# Design review: an antibody Fv against a sigma factor region 4 protein

The target was an RNA polymerase sigma factor 70 region 4 type 2 domain-containing protein from Thermomonosporaceae.

Target sequence: MGKNTGSFAPGLPGERMRPAVVARAFQTLPSVHREILTETVFRERSVNEAAASLGVPVDVVKVRVYHALRALSTALDAPRPTA

Starting heavy (HC) and light (LC) chains, each numbered sequentially: VH: EVQLVESGGGLVQPGGSLRLSCAASGFISSNVFANWVRQAPGKGLEWVGEIMNFRDILITHYAESVKGRFTISRDDSKNSLYLQMNSLKTEDTAVYYCARVNFSISGGILELKIYWPWGQGTTVTVSS VL: DIVMTQTPLSLSVTPGQPASISCKSSQSLLDSDGGTYLNWVLQKPGQSPQRLIYEVSNRSSGVPDRFSGSGSGTDFTLKISRVEAEDVGVYYCMQELRLYTFGQGTKLEIK

Predicted starting complex, target first:
């Protein structure tokens, strides 16, 4: 059951970005995005907890998470191969 | 390898309805960030709407030109997003593209799968 | 809505030469969080659009370093230091400060 921890086989849930690739992309982000992802992802804070921690309204947290996730996804985006 | 497929386009009369699908293979998650963008024949790109569901955050937004007529929904069991288009107008004629990212958080680790932004598109033609 | 205006709308460039595209927004794209939400998107002939640059100057993964973005506030520029044949297509600036708005597009051709 845990034997295939290093890769994904055909027929399993789709291929995930490797943690090292995601971590490198994260480090390329502007500091404002790294801050909000640190609170909401790595520290697993709720929107309310992150708002209290950062001293900002809840709606600001939501908008910051939104922009940070968009920036991360764009940073990981690559051109499609041509045939 | 096809990772993201838009479908459901077709020919419809003004006032009609269509439901577009954005289906992705693999990595199933309730946490998703997705956009619909359209391009009328010979014209530039126009954003249509978005959905972001991430933990305790749910955000949907729509372009003013489609607000009240279009609705984005999801079926996580099929790894699919939908654009429900009602009260269609000739101005809605376009190729519709979907772009999406699926996320999961496990033990403070963010895992994600990026489906190429904007697949091949699906064509909607609204004419009498 | 925030209006995005691109100049020029068409650009014909000798291979190996630089290209520059301007984008102006009707209001500042700088948010109170310190981010500036301006992106560049390329649509190559017969293909779906692809993202090149996010937040003014950050290249998406796999985008060659000959592409660079700059600017602030309401004035932004995309530069290609040496245009190659594969760079042909329509370039759009896009704001995401308040929802999304694309510029009209700039068609880049090789002469």
């Amino acid at each position: 059951m845990g034997k295939n921890t290093g890769s994904f086989a055909p027929g399993l849930p789709g291929e995930r970005m490797r943690p090292a690739v995601v971590a490198r992309a994260f480090q390329t982000l502007p500091s404002v995005h790294r801050e909000i992802l640190t609170e909401t992802v790595f520290r697993e804070r709720s929107v309310n907890e992150a708002a209290a921690s950062l001293g900002v309204p809840v709606d600001v947290v939501k908008v910051r998470v939104y922009h940070a996730l968009r920036a991360l996804s764009t940073a990981l985006d690559a051109p499609r191969p041509t045939a | 390898e096809v990772q993201l497929v838009e479908s459901g386009g077709g020919l419809v009369q003004p006032g009609g309805s269509l439901r577009l699908s954005c289906a992705a293979s693999g990595f199933i998650s309730s946490n998703v960030f997705a956009n619909w963008v359209r391009q009328a024949p010979g014209k530039g790109l126009e954003w249509v709407g978005e959905i972001m569901n991430f933990r305790d955050i749910l955000i949907t937004h729509y372009a003013e030109s489609v607000k009240g007529r279009f609705t984005i929904s999801r079926d996580d069991s099929k790894n699919s997003l939908y654009l429900q288009m009602n009260s269609l107008k000739t101005e809605d004629t376009a190729v519709y593209y979907c772009a999406r990212v699926n996320f999961s958080i496990s033990g403070g680790i963010l895992e994600l799968k990026i489906y190429w932004p904007w697949g091949q598109g699906t064509t909607v033609t609204v004419s009498s | 809505d925030i209006v995005m205006t691109q100049t020029p709308l068409s650009l014909s460039v000798t291979p190996g030469q630089p290209a520059s595209i301007s984008c102006k927004s009707s209001q500042s794209l700088l948010d109170s969080d310190g981010g500036t939400y301006l992106n560049w998107v390329l649509q190559k002939p017969g293909q779906s659009p692809q993202r090149l640059i996010y937040e003014v100057s950050n290249r998406s993964s796999g985008v060659p370093d000959r592409f660079s973005g700059s600017g602030s506030g309401t004035d932004f520029t995309l530069k290609i230091s040496r245009v190659e044949a594969e760079d042909v297509g329509v370039y759009y600036c896009m704001q995401e400060l308040r929802l999304y708005t694309f510029g009209q597009g700039t068609k880049l051709e090789i002469k």

All structures and outcomes below were computed predictions, unverified by measurement.

## The HC CDR3 loop and LC contacts with target Arg70

Together, HC Gly108 to Gln, HC Glu111 to Ala, LC Tyr54 to Met and LC Glu96 to Gly seemed to leave predicted affinity intact. The pose shifted, and HC 108, LC 54 and LC 96 lost their contacts. HC 111 traded a salt bridge with target Arg16 for a backbone hydrogen bond with target Met17. New packing by HC Leu110 and Leu112 may have offset the losses. The starting design remained the parent sequence.

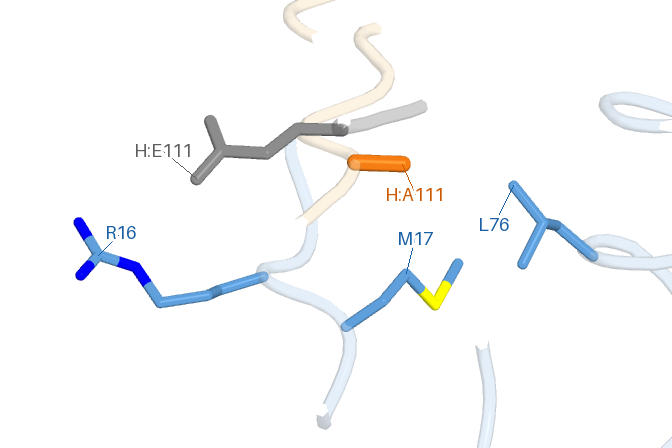
HC Glu111 to Ala near target Arg16, Met17 and Leu76, with the old side chain gray, the new one orange and target residues blue. Throughout, dashed lines are the polar contacts of just the one model drawn; some don't hold up in repeat predictions, and the text doesn't count them.

The verdict on HC Leu110 to Pro, HC Glu111 to Leu, LC Asn58 to Asp and LC Tyr100 to Val was that the variant bound worse in the model. It could not be placed reliably. In the parent sequence, HC Leu110 had touched target Val41, HC Glu111 had paired with target Arg16, and LC Tyr100 had hydrogen-bonded to target Tyr66 and Arg70. Disturbing any of these could have mattered.

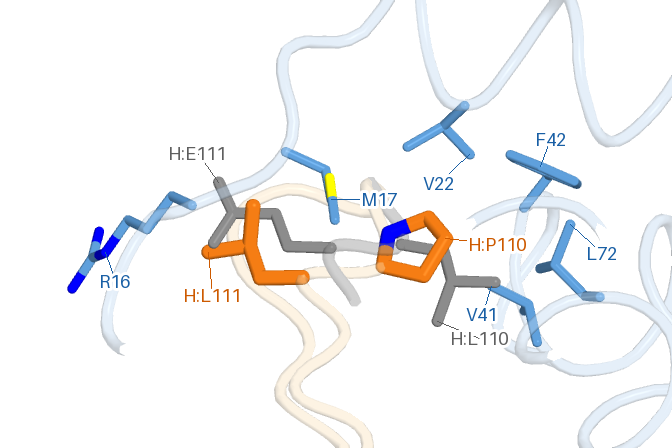
HC Leu110 to Pro and Glu111 to Leu near target Arg16, Met17, Val22 and Val41.

My reading of HC Glu111 to Pro alone was that it weakened predicted binding. No dependable pose emerged. Alanine had been tolerated here alongside other changes, so the salt bridge to target Arg16 was probably not the main issue. Proline restricts the backbone and lacks an amide hydrogen, which may have disrupted the loop's pairing with target Met17.

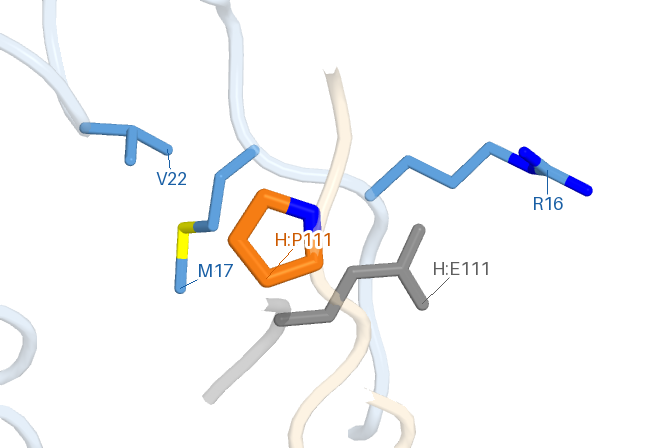
HC Glu111 to Pro near target Arg16, Met17 and Val22.

With LC Glu96 to Asp, predicted binding went up. Packing and a salt bridge with target Arg70 gave way to a hydrogen bond from the LC 96 backbone. The pose shifted, and the HC Gly107 backbone gained a hydrogen bond to target Glu44. The shorter side chain may have let the Fv settle more favorably. This variant became the parent sequence.

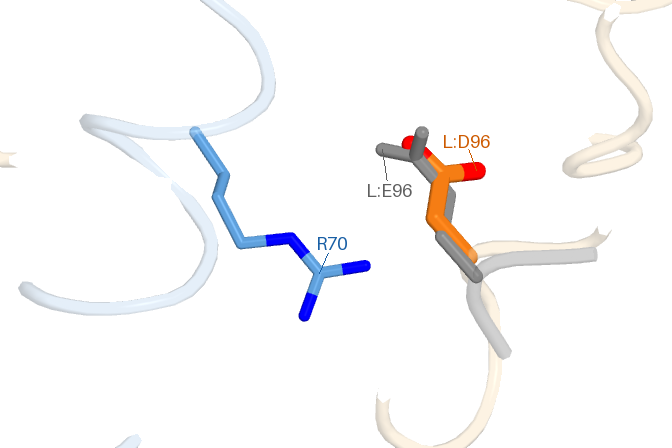
LC Glu96 to Asp beside target Arg70, with the old binder overlaid on the new pose.

## HC packing against the target helices

HC Phe33 to Tyr, HC Ile105 to Trp, HC Lys113 to Ser and LC Arg59 to Val together appeared to diminish predicted affinity. HC 33 kept target Arg70 but lost Tyr66 and Leu69, while HC 105 kept target Val41 but lost Glu44. HC Ser113 only grazed target Gly14 and Glu15, where lysine had packed and hydrogen-bonded to the Gly14 backbone. LC 59 made no lasting contact either way. No single change could be blamed.

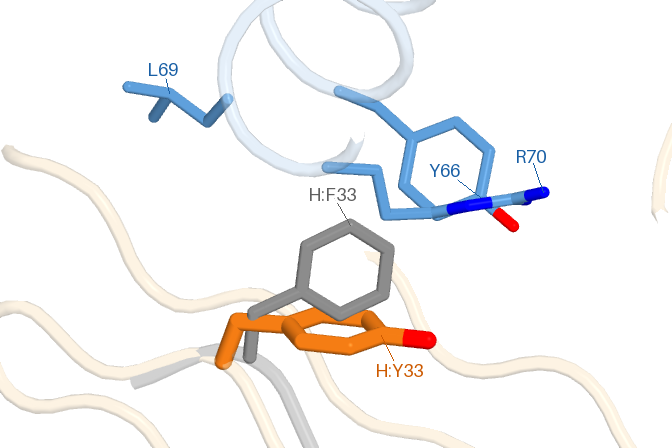
HC Phe33 to Tyr near target Tyr66, Leu69 and Arg70.

The variant with HC Phe27 to Ser, HC Leu110 to Phe, HC Pro117 to Thr and LC Leu97 to Phe was predicted to bind worse. HC 27 lost target Arg16, while HC 117 and LC 97 still made little or no contact. HC Phe110 reached beyond target Val41 to Val22, Phe42 and Leu72, but the pose shifted and HC Ile105, Gly107 and Gly108 all lost their hold on target Glu44. The ring may have gained its packing by displacing the loop.

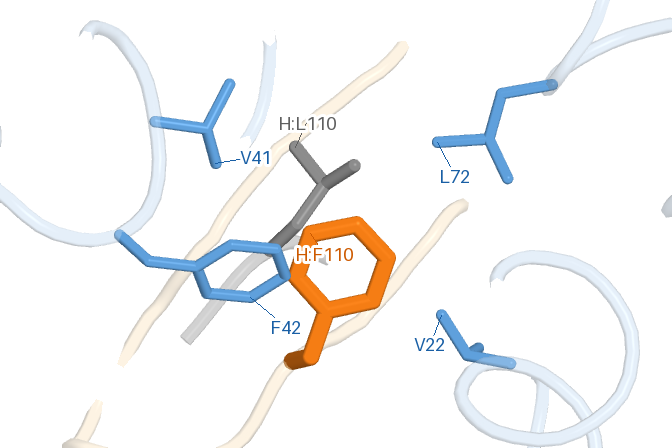
HC Leu110 to Phe among target Val22, Val41, Phe42 and Leu72.

I read HC Ile105 to Val with HC Leu112 to Val as strengthening predicted binding. HC Val105 retained target Val41 and Glu44. HC Val112 kept the backbone hydrogen bond with target Met17 and the packing against Met17 and Leu76, and added Val22. Valine favors an extended backbone, which may have suited this pairing, though neither change was tested alone. Both were carried forward.

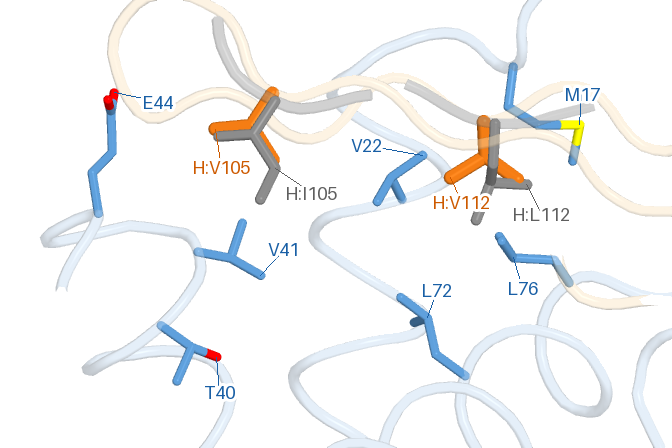
HC Leu112 to Val and Ile105 to Val near target Met17, Val22, Val41, Glu44 and Leu76.

With HC Leu110 to Tyr, predicted binding went down sharply. Leucine had rested against target Val22 and Val41, whereas the variant had no trustworthy pose. Taken with the phenylalanine variant, this suggested a hydrophobic patch too tight for a ring, with burial of the hydroxyl a possible further cost.

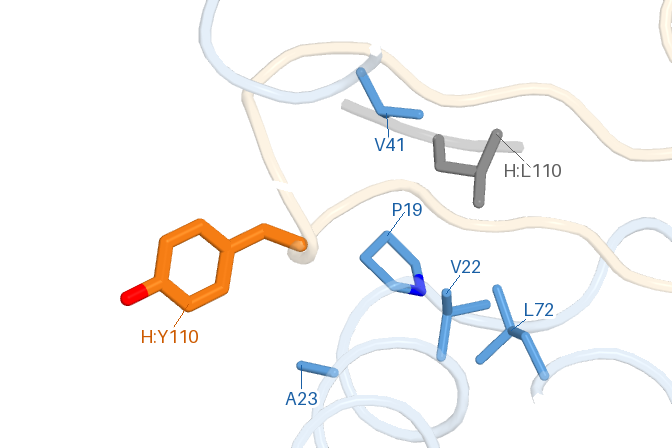
HC Leu110 to Tyr overlaid on the earlier pose, near target Pro19, Val22, Val41 and Leu72.

HC Phe33 to His with LC Leu97 to Tyr seemed to enhance predicted affinity. In CDR1, HC His33 kept target Arg70 but gave up Tyr66 and Leu69. LC 97 had no stable contact before or after. HC Tyr33 had shown the same narrowed packing in a poorer variant, so the contacts did not explain the gain. Both changes entered the parent sequence.

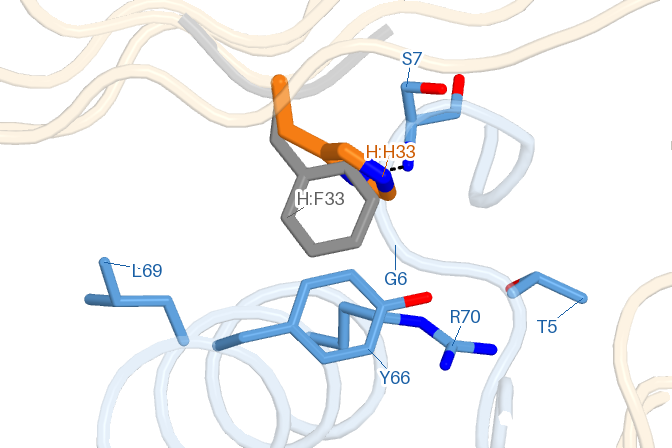
HC Phe33 to His near target Ser7, Tyr66, Leu69 and Arg70.

## HC CDR2 and the surrounding loop contacts

As for the HC Arg55 to Glu variant, it bound about the same in the model. This CDR2 arginine had hydrogen-bonded to the backbone of target Thr40 and Glu44, while glutamate found no lasting partner. In the shifted pose, HC Glu111 met target Arg16 and LC Tyr54 met target Ala75, perhaps compensating. The change was not kept.

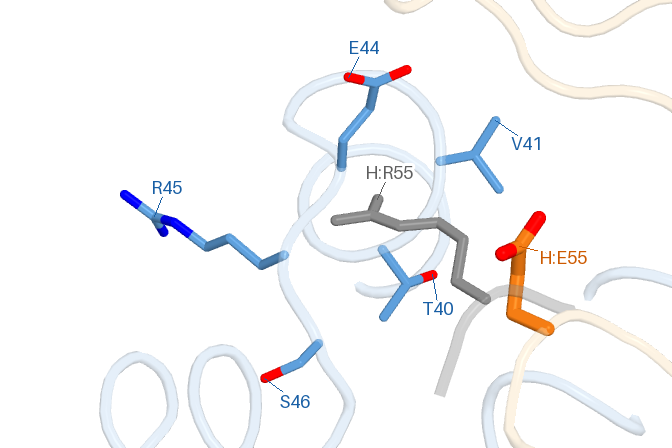
HC Arg55 to Glu near target Thr40, Glu44 and Arg45.

My assessment of HC Trp116 to Gly with LC Tyr97 to Leu was that predicted binding was essentially unchanged. HC 116 lost its packing against target Pro13 and its backbone hydrogen bond with Gly14, and LC 97 remained unengaged. A new salt bridge between LC Asp96 and target Arg70 may have balanced the loss. The parent sequence was retained.

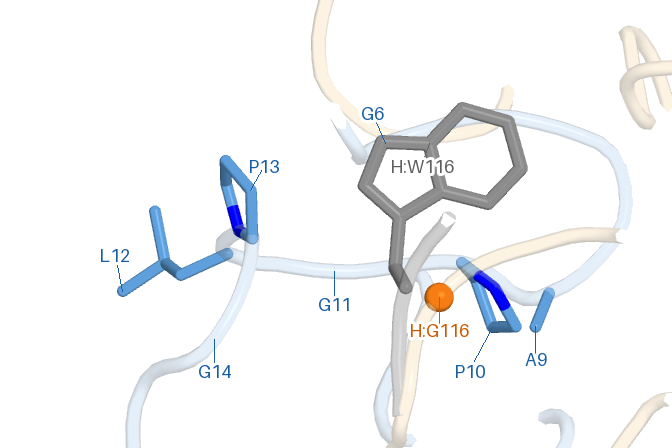
HC Trp116 to Gly beside target Pro10, Pro13 and Gly14.

With HC Phe27 to Ala, LC Asp31 to Ser, LC Asn39 to His and LC Tyr100 to Leu, predicted binding fell steeply. The pose moved and HC 27 lost target Arg16. LC Leu100 only brushed target Arg70, where tyrosine had supplied both packing and a hydrogen bond. LC 31 and LC 39 had no persistent contacts in either form. Both variants lacking LC Tyr100 fared poorly, making its loss a plausible but unisolated cause.

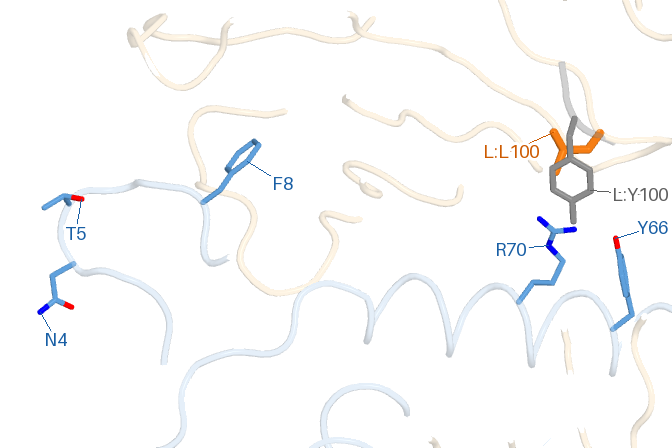
LC Tyr100 to Leu near target Phe8, Tyr66 and Arg70.

HC Asp56 to Ile with LC Leu99 to Gln appeared to diminish predicted affinity. The aspartate had hydrogen-bonded to the backbone of target Val47, which an isoleucine side chain cannot do. LC 99 had no steady partner either way. As the pose shifted, HC Arg55 lost target Glu44 and LC Tyr100 stopped packing against target Arg70. The bond to Val47 had also vanished in the neutral HC Glu55 variant, so the combined losses offered the likelier explanation.

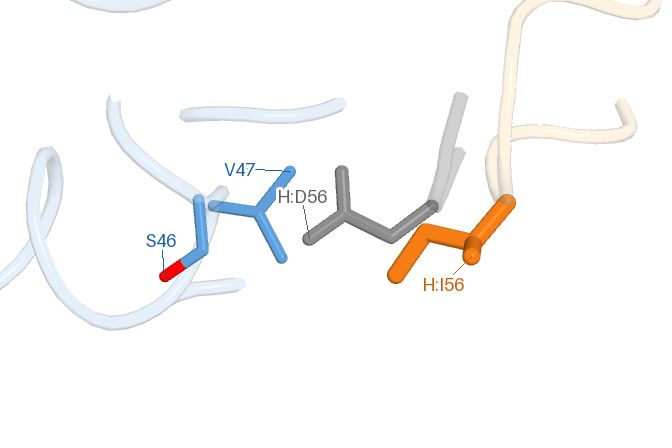
HC Asp56 to Ile beside target Ser46 and Val47.

The variant with HC Phe27 to Tyr and LC Ser61 to Arg was predicted to bind about the same. LC 61 exchanged a backbone hydrogen bond with target Asp77 for a salt bridge to Glu15, a hydrogen bond to the Leu76 backbone and packing against Ala78. However, the pose shifted, HC 27 lost target Arg16 and HC Leu110 lost target Val22. Gains and losses may have cancelled, and neither change was kept.

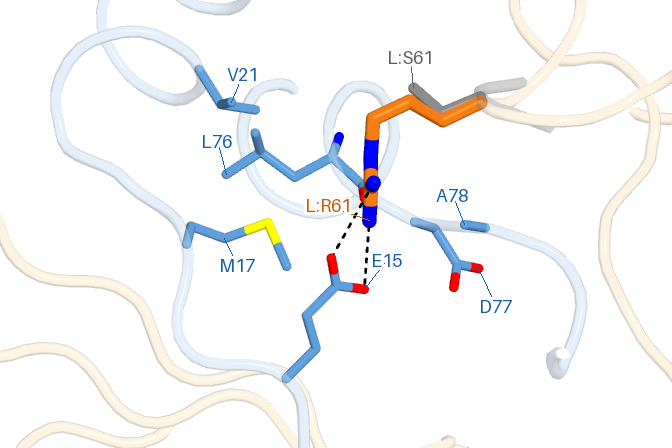
LC Ser61 to Arg near target Glu15, Leu76, Asp77 and Ala78, with the old binder overlaid on the new pose.

My reading of HC Met52 to Phe, HC Val105 to Leu, LC Gly35 to Lys and LC Tyr97 to Leu was that they strengthened predicted binding. In CDR2, HC Phe52 kept target Tyr66 and Leu69 and added Val65, plausibly because the ring covered more of that hydrophobic helix face. HC Leu105 reached target Glu44 as well as Val41, and LC Lys35 gained contact with target Pro30. LC 97 stayed unengaged. All four changes were kept, with the credit undivided.

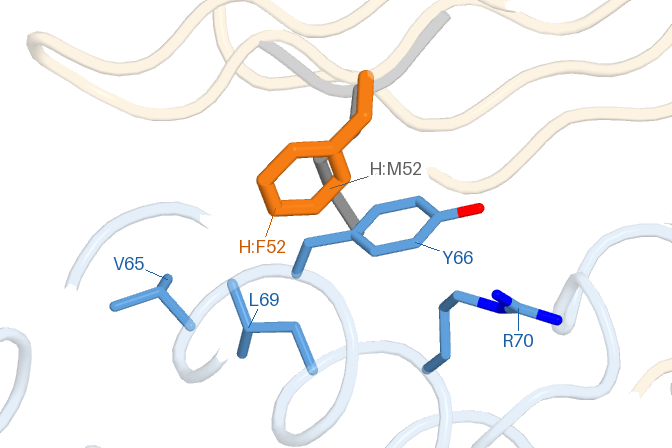
HC Met52 to Phe near target Val65, Tyr66, Leu69 and Arg70.

## The whole interface

That variant was the best overall, predicted to bind far better than the start. Its net changes were HC Phe33 to His, Met52 to Phe, Ile105 to Leu and Leu112 to Val, plus LC Gly35 to Lys and Glu96 to Asp.

Final sequence: VH: EVQLVESGGGLVQPGGSLRLSCAASGFISSNVHANWVRQAPGKGLEWVGEIFNFRDILITHYAESVKGRFTISRDDSKNSLYLQMNSLKTEDTAVYYCARVNFSLSGGILEVKIYWPWGQGTTVTVSS VL: DIVMTQTPLSLSVTPGQPASISCKSSQSLLDSDGKTYLNWVLQKPGQSPQRLIYEVSNRSSGVPDRFSGSGSGTDFTLKISRVEAEDVGVYYCMQDLRLYTFGQGTKLEIK

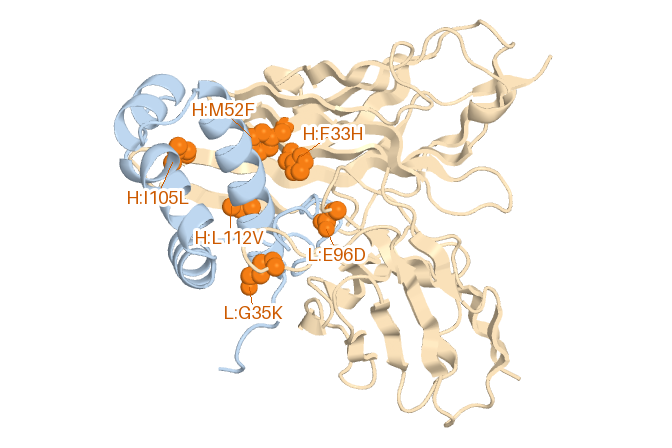
The final complex, with the target pale blue, the binder pale orange and side chains that differ from the start as orange spheres.

The predictions favored modest aliphatic side chains against target Met17, Val22, Val41 and Leu76: Leu at HC 110, Val at HC 112, and Leu or Val at HC 105. They also favored an HC CDR3 backbone able to hydrogen-bond with target Met17 and Glu44. Along target Val65 through Arg70, the preferred combination was HC Phe52 for hydrophobic cover, with HC His33, LC Tyr100 and the short LC Asp96 around the arginine. Only LC Asp96 was isolated as a gain.

The clearest things to avoid were Tyr at HC 110 and Pro at HC 111. Combined changes also argued against Phe or Pro at HC 110, Trp at HC 105, and aliphatic replacements for HC Asp56 or LC Tyr100. Individual salt bridges appeared expendable, and the predictions generally favored side chains that fitted without disturbing neighboring backbone hydrogen bonds.